Student: What chemical problem does this site on muconolactone Delta-isomerase pose for a nanobody?

Tutor: It is a mostly helical surface where leucines lie among many acidic side chains and a few basic ones. A binder has to cover the greasy patches while accommodating charged groups that are costly to strip of water.

Student: Here is the target: MLFHVKMIVKLPVDMDPGKAFKLKADEKELAQGLMREGKWRRLWRIAGQYANYSVFDVASVQELHDTLMQLPLFPYMEIEVNPLCRHPSSIREDDSWSNLKKAGVRRPINPRHHNYKTRPEP

And here is the starting nanobody: EVQLVESGGGVVQPGGSLRLSCAASGFIFSNFIMSWVRQAPGKGPEWVSRIFFSGKQKYYADSVKGRFTISRDNSKNTLYLQMNSLRPEDTALYYCARWPASVGLFSSSSQGTLVTVSS

Folding the sequences together gives this model.
């Protein structure tokens, strides 16, 4: 199932900088892990805001909720969720969820070649 | 209610092996990142390993890399830690947890499993 998700992050102005750094580092690791598993398909910065537009590809509303609540920044987020379906005018094969039956779907591939590094742990 | 139950601890000689298990209930196990954390006597908690949803992405603390292997069986709601080439410094109480943990290092019902490595 595809979901469009808007996430607006509102950190307290007086948050400890070390805490904020760790939350952001953990969030980045989680987000990249979700992308590698094909669950977080799109991520765009909303220009001028600490916010994003995202597309998630998950099996259910429960999986979406469980995914979002695991984000370290979740307690500081305002979240909007819109379920998506394929538009009949679409010509792009990747406008569908991973459960696509056939319709000329190609094999999933990993297009990246960079080394992924383990982030610091406390 | 979320429950995590660790087992498989015991006493072993240096160079020995143990396999820890963590039985999970009260949540959809495959939707969560899981971790192992240990606490040695008189020390603070130390992260050991982390595993993502499908079990393909695995991460280890430098102190255990190459000796420990994390795995999961989503059909059995079970997390595992295979510990090889055990050393006295691996002696600790081992806990499984969901990651990232916003409420500390352990689930509300975790008891841990004790691993003692002694000659």
């Amino acid at each position: 199932m595809l979901f469009h998700v808007k996430m607006i992050v509102k950190l307290p102005v007086d948050m400890d900088p070390g805490k904020a750094f760790k939350l952001k580092a953990d969030e980045k690791e989680l987000a990249q892990g979700l992308m590698r598993e094909g669950k977080w398909r799109r991520l765009w910065r909303i220009a001028g805001q600490y916010a994003n537009y995202s597309v998630f590809d998950v099996a259910s509303v429960q999986e979406l909720h469980d995914t979002l609540m695991q984000l370290p920044l979740f307690p500081y987020m305002e979240i909007e969720v819109n379920p998506l379906c394929r538009h009949p005018s679409s010509i792009r094969e990747d406008d569908s969820w991973s459960n696509l039956k056939k319709a000329g779907v190609r094999r999933p591939i990993n297009p990246r070649h960079h080394n992924y590094k383990t982030r610091p742990e406390p | 209610e979320v429950q995590l139950v660790e087992s498989g601890g015991g006493v072993v000689q240096p160079g020995g092996s143990l396999r820890l298990s963590c039985a999970a209930s009260g949540f959809i196990f495959s939707n969560f990142i899981m971790s192992w954390v240990r606490q040695a006597p008189g020390k603070g908690p130390e992260w050991v390993s982390r595993i993502f949803f499908s079990g393909k992405q695995k991460y280890y603390a430098d102190s255990v890399k190459g000796r420990f292997t994390i795995s999961r069986d989503n059909s059995k709601n079970t997390l595992y830690l295979q510990m090889n080439s055990l050393r006295p410094e691996d002696t600790a109480l081992y806990y499984c947890a969901r990651w990232p943990a916003s409420v500390g290092l352990f689930s509300s019902s975790s008891q841990g499993t004790l691993v003692t490595v002694s000659s």

Tutor: Numbering runs sequentially along each chain, with no antibody scheme, and every mutation is in the binder. All the structures and binding outcomes we discuss are computed predictions, not assay results.

Student: Is the design with leucine in place of both Ile28 and Phe32 worse at binding than the start?

Tutor: Yes, it is predicted to be worse. Originally, Phe32 rests against the target's Asp66 and Gln70, while Ile28 only grazes the target's Gln62 and Asp66. The new design cannot be placed reliably. Losing the ring may be the larger cost, but the pair doesn't separate the two effects. The start remains our template, the best design so far.

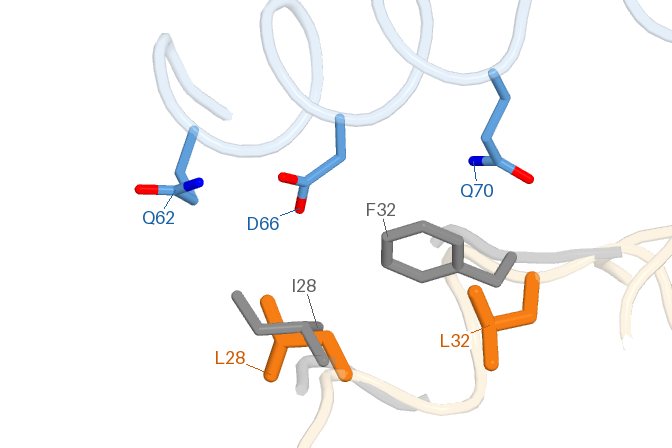
Leucine in place of Ile28 and Phe32, near the target's Gln62, Asp66 and Gln70, with old side chains gray, new ones orange and target residues blue. Here and below, any dashes link polar atoms that lie close in one sampled model; only those that persist from model to model count as bonds in the text.

Student: Give me a call on glutamate in place of Lys56: keep, cut, or indifferent?

Tutor: Indifferent; predicted binding is flat, so the template stays. Neither side chain holds a lasting contact with the target, which may be why reversing the charge matters little. The binder's Gln57 newly leans on the target's Gly33, without evident benefit.

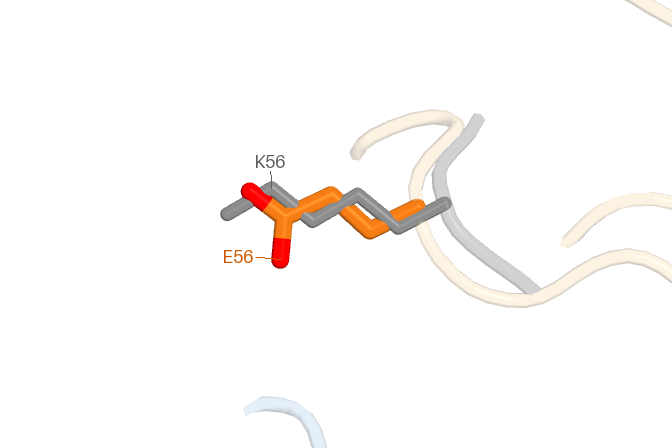
Glutamate in place of Lys56, with no target residue near enough to draw.

Student: Should I expect leucine in place of Tyr59 to boost binding?

Tutor: No, expect no change. The tyrosine just brushes the target's Glu29 and Arg36, and leucine brushes only that glutamate. Little seems to be lost or gained, and the template keeps tyrosine.

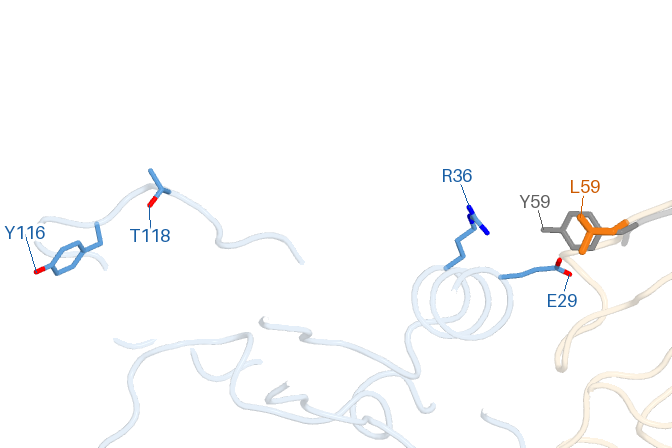
Leucine in place of Tyr59, near the target's Glu29 and Arg36.

Student: Does lysine in place of Tyr59 bind worse than the template?

Tutor: No, it's predicted to bind better, and this design becomes the template. Lysine turns a glancing contact into a salt bridge with the target's Glu29. The binder's Gln57 also gains packing against the target's Gly33 and a hydrogen bond to its Glu37. Since leucine makes no difference here, the positive charge is the likely advantage.

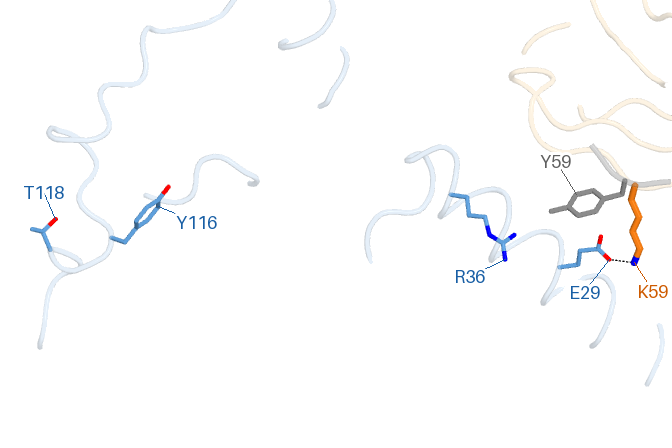
Lysine in place of Tyr59, near the target's Glu29 and Arg36.

Student: Keep, cut, or indifferent on glutamine in place of Val103?

Tutor: Indifferent; computed binding is level, and valine stays. Packing against the target's Gln70 gives way to a hydrogen bond with the backbone of its Met69, apparently an even trade.

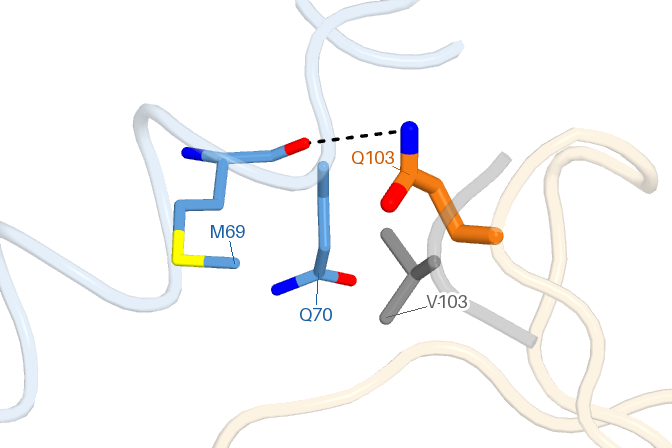
Glutamine in place of Val103, near the target's Met69 and Gln70.

Student: Should lysine in place of Asn31 strengthen binding?

Tutor: No, expect a steep decline. Asparagine nestles against the target's Glu63 and Asp66 and hydrogen-bonds to the latter. Lysine exchanges that for a salt bridge to the same aspartate, keeping the backbone hydrogen bond to the target's Gln70. Elsewhere, the binder's Phe32 leaves the target's Asp66, and the binder's Ile33 and Gln57 lose hydrogen bonds. The charge suits this acidic patch, but the longer side chain probably disturbs the fit.

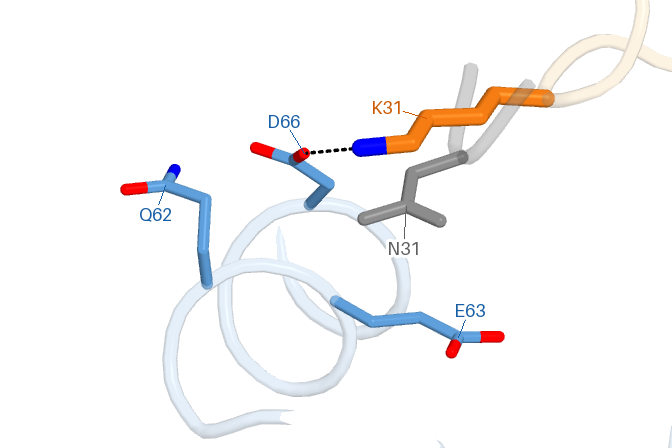
Lysine in place of Asn31, near the target's Gln62, Glu63 and Asp66.

Student: Is asparagine in place of Phe32 worse for binding?

Tutor: Yes, it is modelled as worse. The ring lies across the target's Asp66 and Gln70, whereas asparagine hardly reaches the glutamine. Even polar residues offer surface to pack against, and a small amide seems unable to cover it.

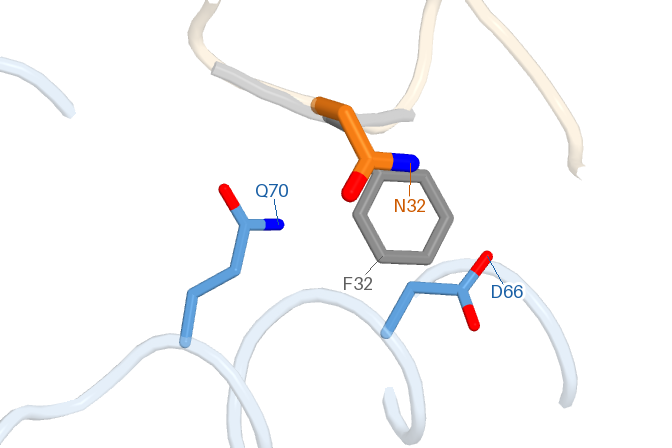
Asparagine in place of Phe32, near the target's Asp66 and Gln70.

Student: What's your call on aspartate in place of Ile33?

Tutor: Cut; predicted binding worsens sharply. Isoleucine sits against the target's Leu30 and makes a backbone hydrogen bond with its Gln70. With aspartate, no dependable binding arrangement emerges. A plausible cause is the cost of burying a charge against leucine, on an already acidic surface.

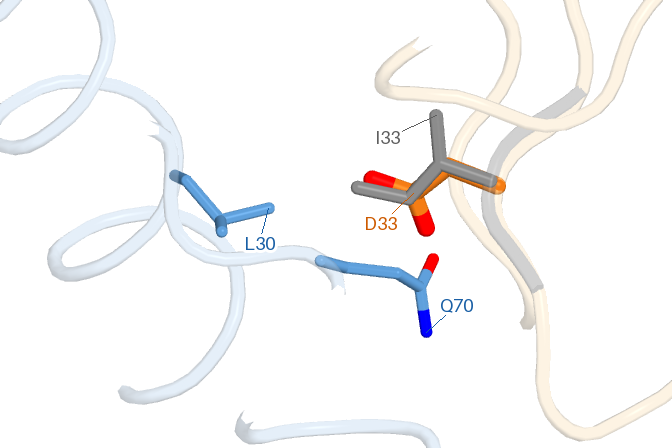
Aspartate in place of Ile33, overlaid on the earlier design's pose, near the target's Leu30 and Gln70.

Student: Can I expect a boost from glycine in place of Asn31?

Tutor: No, expect a decline. The backbone hydrogen bond to the target's Gln70 survives, but the contacts with its Glu63 and Asp66 vanish. The binder's Ile33 also loses its backbone bond, and Gln57 its packing on the target's Gly33. Taken with lysine, this suggests the position favors a short polar side chain.

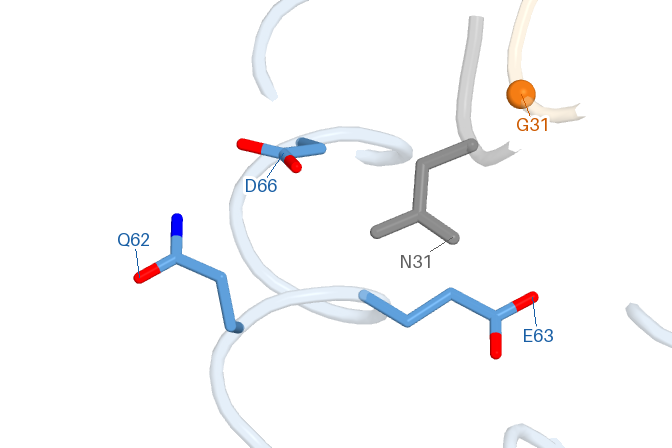
Glycine in place of Asn31, near the target's Gln62, Glu63 and Asp66.

Student: Is the design with tyrosine in place of Phe53 a weaker binder than the template?

Tutor: Yes, it is predicted to be weaker. Both rings lie against the target's Leu34, Glu37 and Lys39, so the contacts don't explain why the added hydroxyl hurts.

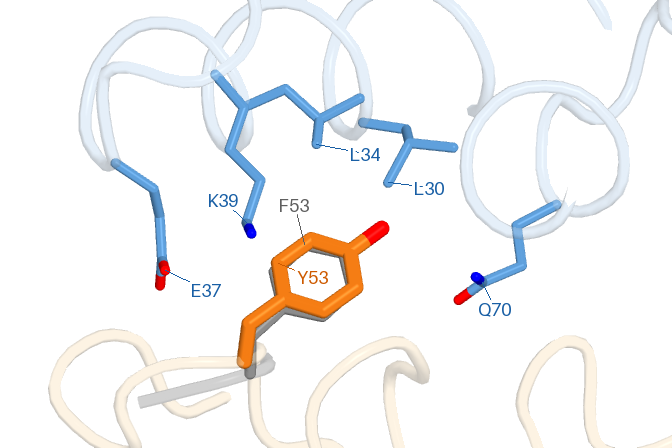
Tyrosine in place of Phe53, near the target's Leu34, Glu37 and Lys39.

Student: Give me a call on arginine in place of Phe52 with proline in place of Phe53.

Tutor: Cut; computed binding worsens. Phe52 covers the target's Leu30 and Gly33, but arginine holds only the glycine, and proline gives up all of Phe53's packing. The binder's Ser54 and Gln57 also lose hydrogen bonds involving backbone atoms. The loop may be distorted, though neither mutation can be blamed alone.

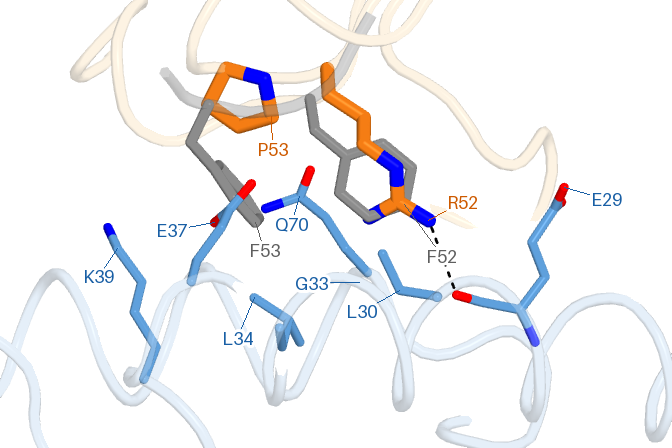
Arginine in place of Phe52 and proline in place of Phe53, near the target's Leu30, Gly33, Leu34, Glu37 and Lys39.

Student: Should I expect a gain from tyrosine in place of Arg50 with tryptophan in place of Val103?

Tutor: No, expect no change, so neither carries forward. Tyrosine replaces the salt bridge to the target's Glu29 with a hydrogen bond and packing, while tryptophan loses valine's contact with the target's Gln70. At the target's Glu37, the binder's Phe52 gains packing and its Ser54 loses a backbone hydrogen bond. These changes may cancel.

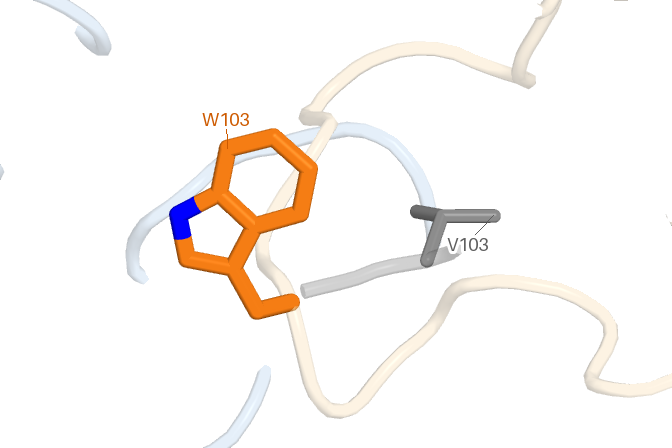
Tryptophan in place of Val103, with the old binder overlaid on the new pose and no target residue near enough to draw.

Student: Is the design with tyrosine in place of Phe32 and histidine in place of Phe52 worse at binding?

Tutor: Yes, it is predicted to be worse. Tyrosine keeps the packing against the target's Asp66 and Gln70 and adds a hydrogen bond to the aspartate. Histidine, however, gives up Phe52's hold on the target's Leu30 and Gly33, merely skimming its Glu29, Gly33 and Glu37. The lost packing may outweigh the new bond, but neither mutation is tested alone.

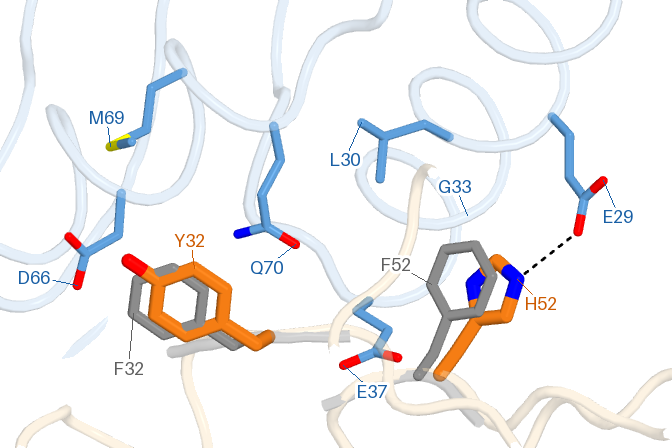
Tyrosine in place of Phe32 and histidine in place of Phe52, near the target's Glu29, Leu30, Gly33, Glu37, Asp66 and Gln70.

Student: Keep, cut, or indifferent on lysine in place of Arg50?

Tutor: Indifferent; predicted binding is flat, and arginine stays. Both form a salt bridge with the target's Glu29, which seems to accept either positive group.

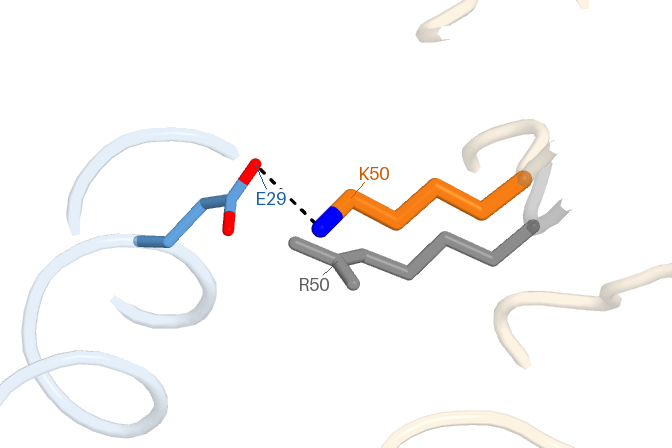
Lysine in place of Arg50, near the target's Glu29.

Student: Should I expect serine in place of Pro100 with leucine in place of Phe106 to boost binding?

Tutor: Yes, a boost is predicted, and both enter the template. Serine drops proline's contact with the target's Gln70, and neither side chain at position 106 engages the target steadily. The binder's Val103 also leaves that glutamine, while the binder's Phe52 gains packing against the target's Glu37. These contacts don't clearly explain the gain, and neither mutation earns the credit alone.

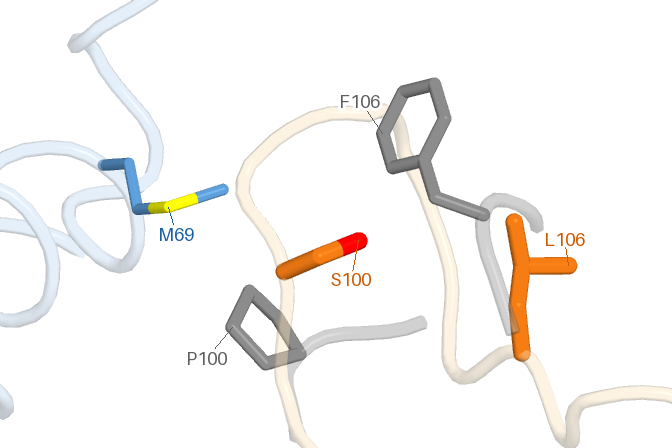
Serine in place of Pro100 and leucine in place of Phe106, with the old binder overlaid on the new pose and the target's Met69 drawn.

Student: Does histidine in place of Phe53 make binding worse?

Tutor: No, it is computed to be better, and this becomes the template. Of phenylalanine's contacts with the target's Leu34, Glu37 and Lys39, histidine keeps only the last. The nanobody shifts: its Trp99 gains a backbone hydrogen bond to the target's Gln70 and packing against the target's Pro72, while the binder's Asn31 loses its backbone bond to that glutamine. The smaller aromatic ring may permit a better seating while still touching the target.

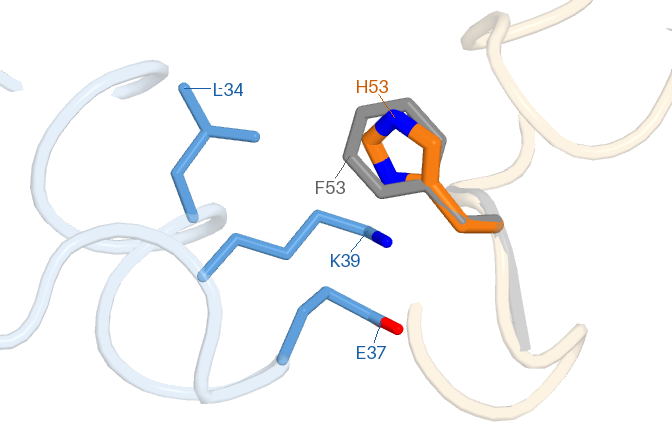
Histidine in place of Phe53, with the old binder overlaid on the new pose, near the target's Leu34, Glu37 and Lys39.

Student: What's your call on proline in place of Val103?

Tutor: Cut; predicted binding is far worse. Neither residue holds a steady target contact, yet the nanobody moves. Its Gln57 loses packing and a hydrogen bond at the target's Glu37, and the binder's Trp99 loses its backbone bond to the target's Gln70. Since earlier designs tolerate glutamine or tryptophan here, proline's constrained backbone probably reshapes the loop.

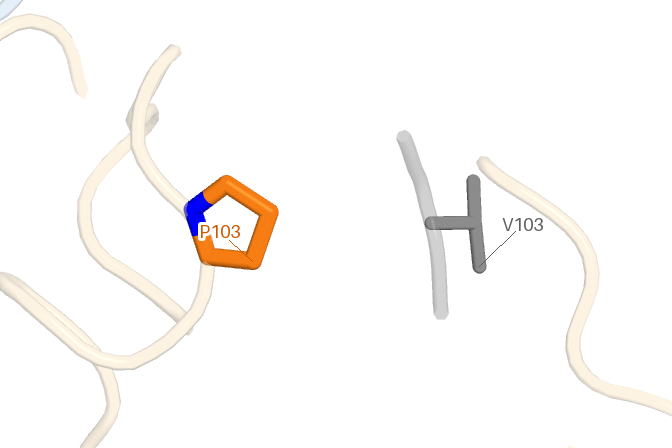
Proline in place of Val103, with the old binder overlaid on the new pose and no target residue near enough to draw.

Student: Which design is best overall?

Tutor: The one with lysine in place of Tyr59, serine in place of Pro100, leucine in place of Phe106 and histidine in place of Phe53. It is predicted to bind far better than the start, with a confidently modelled interface.

Here is its sequence: EVQLVESGGGVVQPGGSLRLSCAASGFIFSNFIMSWVRQAPGKGPEWVSRIFHSGKQKKYADSVKGRFTISRDNSKNTLYLQMNSLRPEDTALYYCARWSASVGLLSSSSQGTLVTVSS

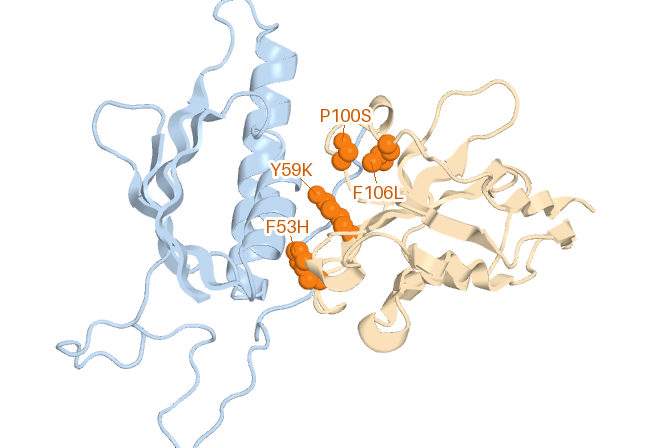
The whole final complex, with the target pale blue, the binder pale orange and the side chains that differ from the start as orange spheres.

Student: So what does this target want from a binder?

Tutor: The predictions favor hydrophobic cover for the target's Leu30, supplied by the binder's Ile33, Phe52 and Trp99, surrounded by partners for the acids. Positive side chains at binder positions 50 and 59 pair with the target's Glu29, and the binder's Ser54 and Gln57 hydrogen-bond to the target's Glu37. A short amide at binder position 31 and an aromatic ring at 32 suit the target's Asp66, while histidine is the favored ring at binder position 53.

The predictions argue against aspartate at binder position 33, lysine or glycine at 31, asparagine at 32, tyrosine at 53 and proline at 103. Polar replacements at 52 also look unfavorable, though they appear only alongside other mutations.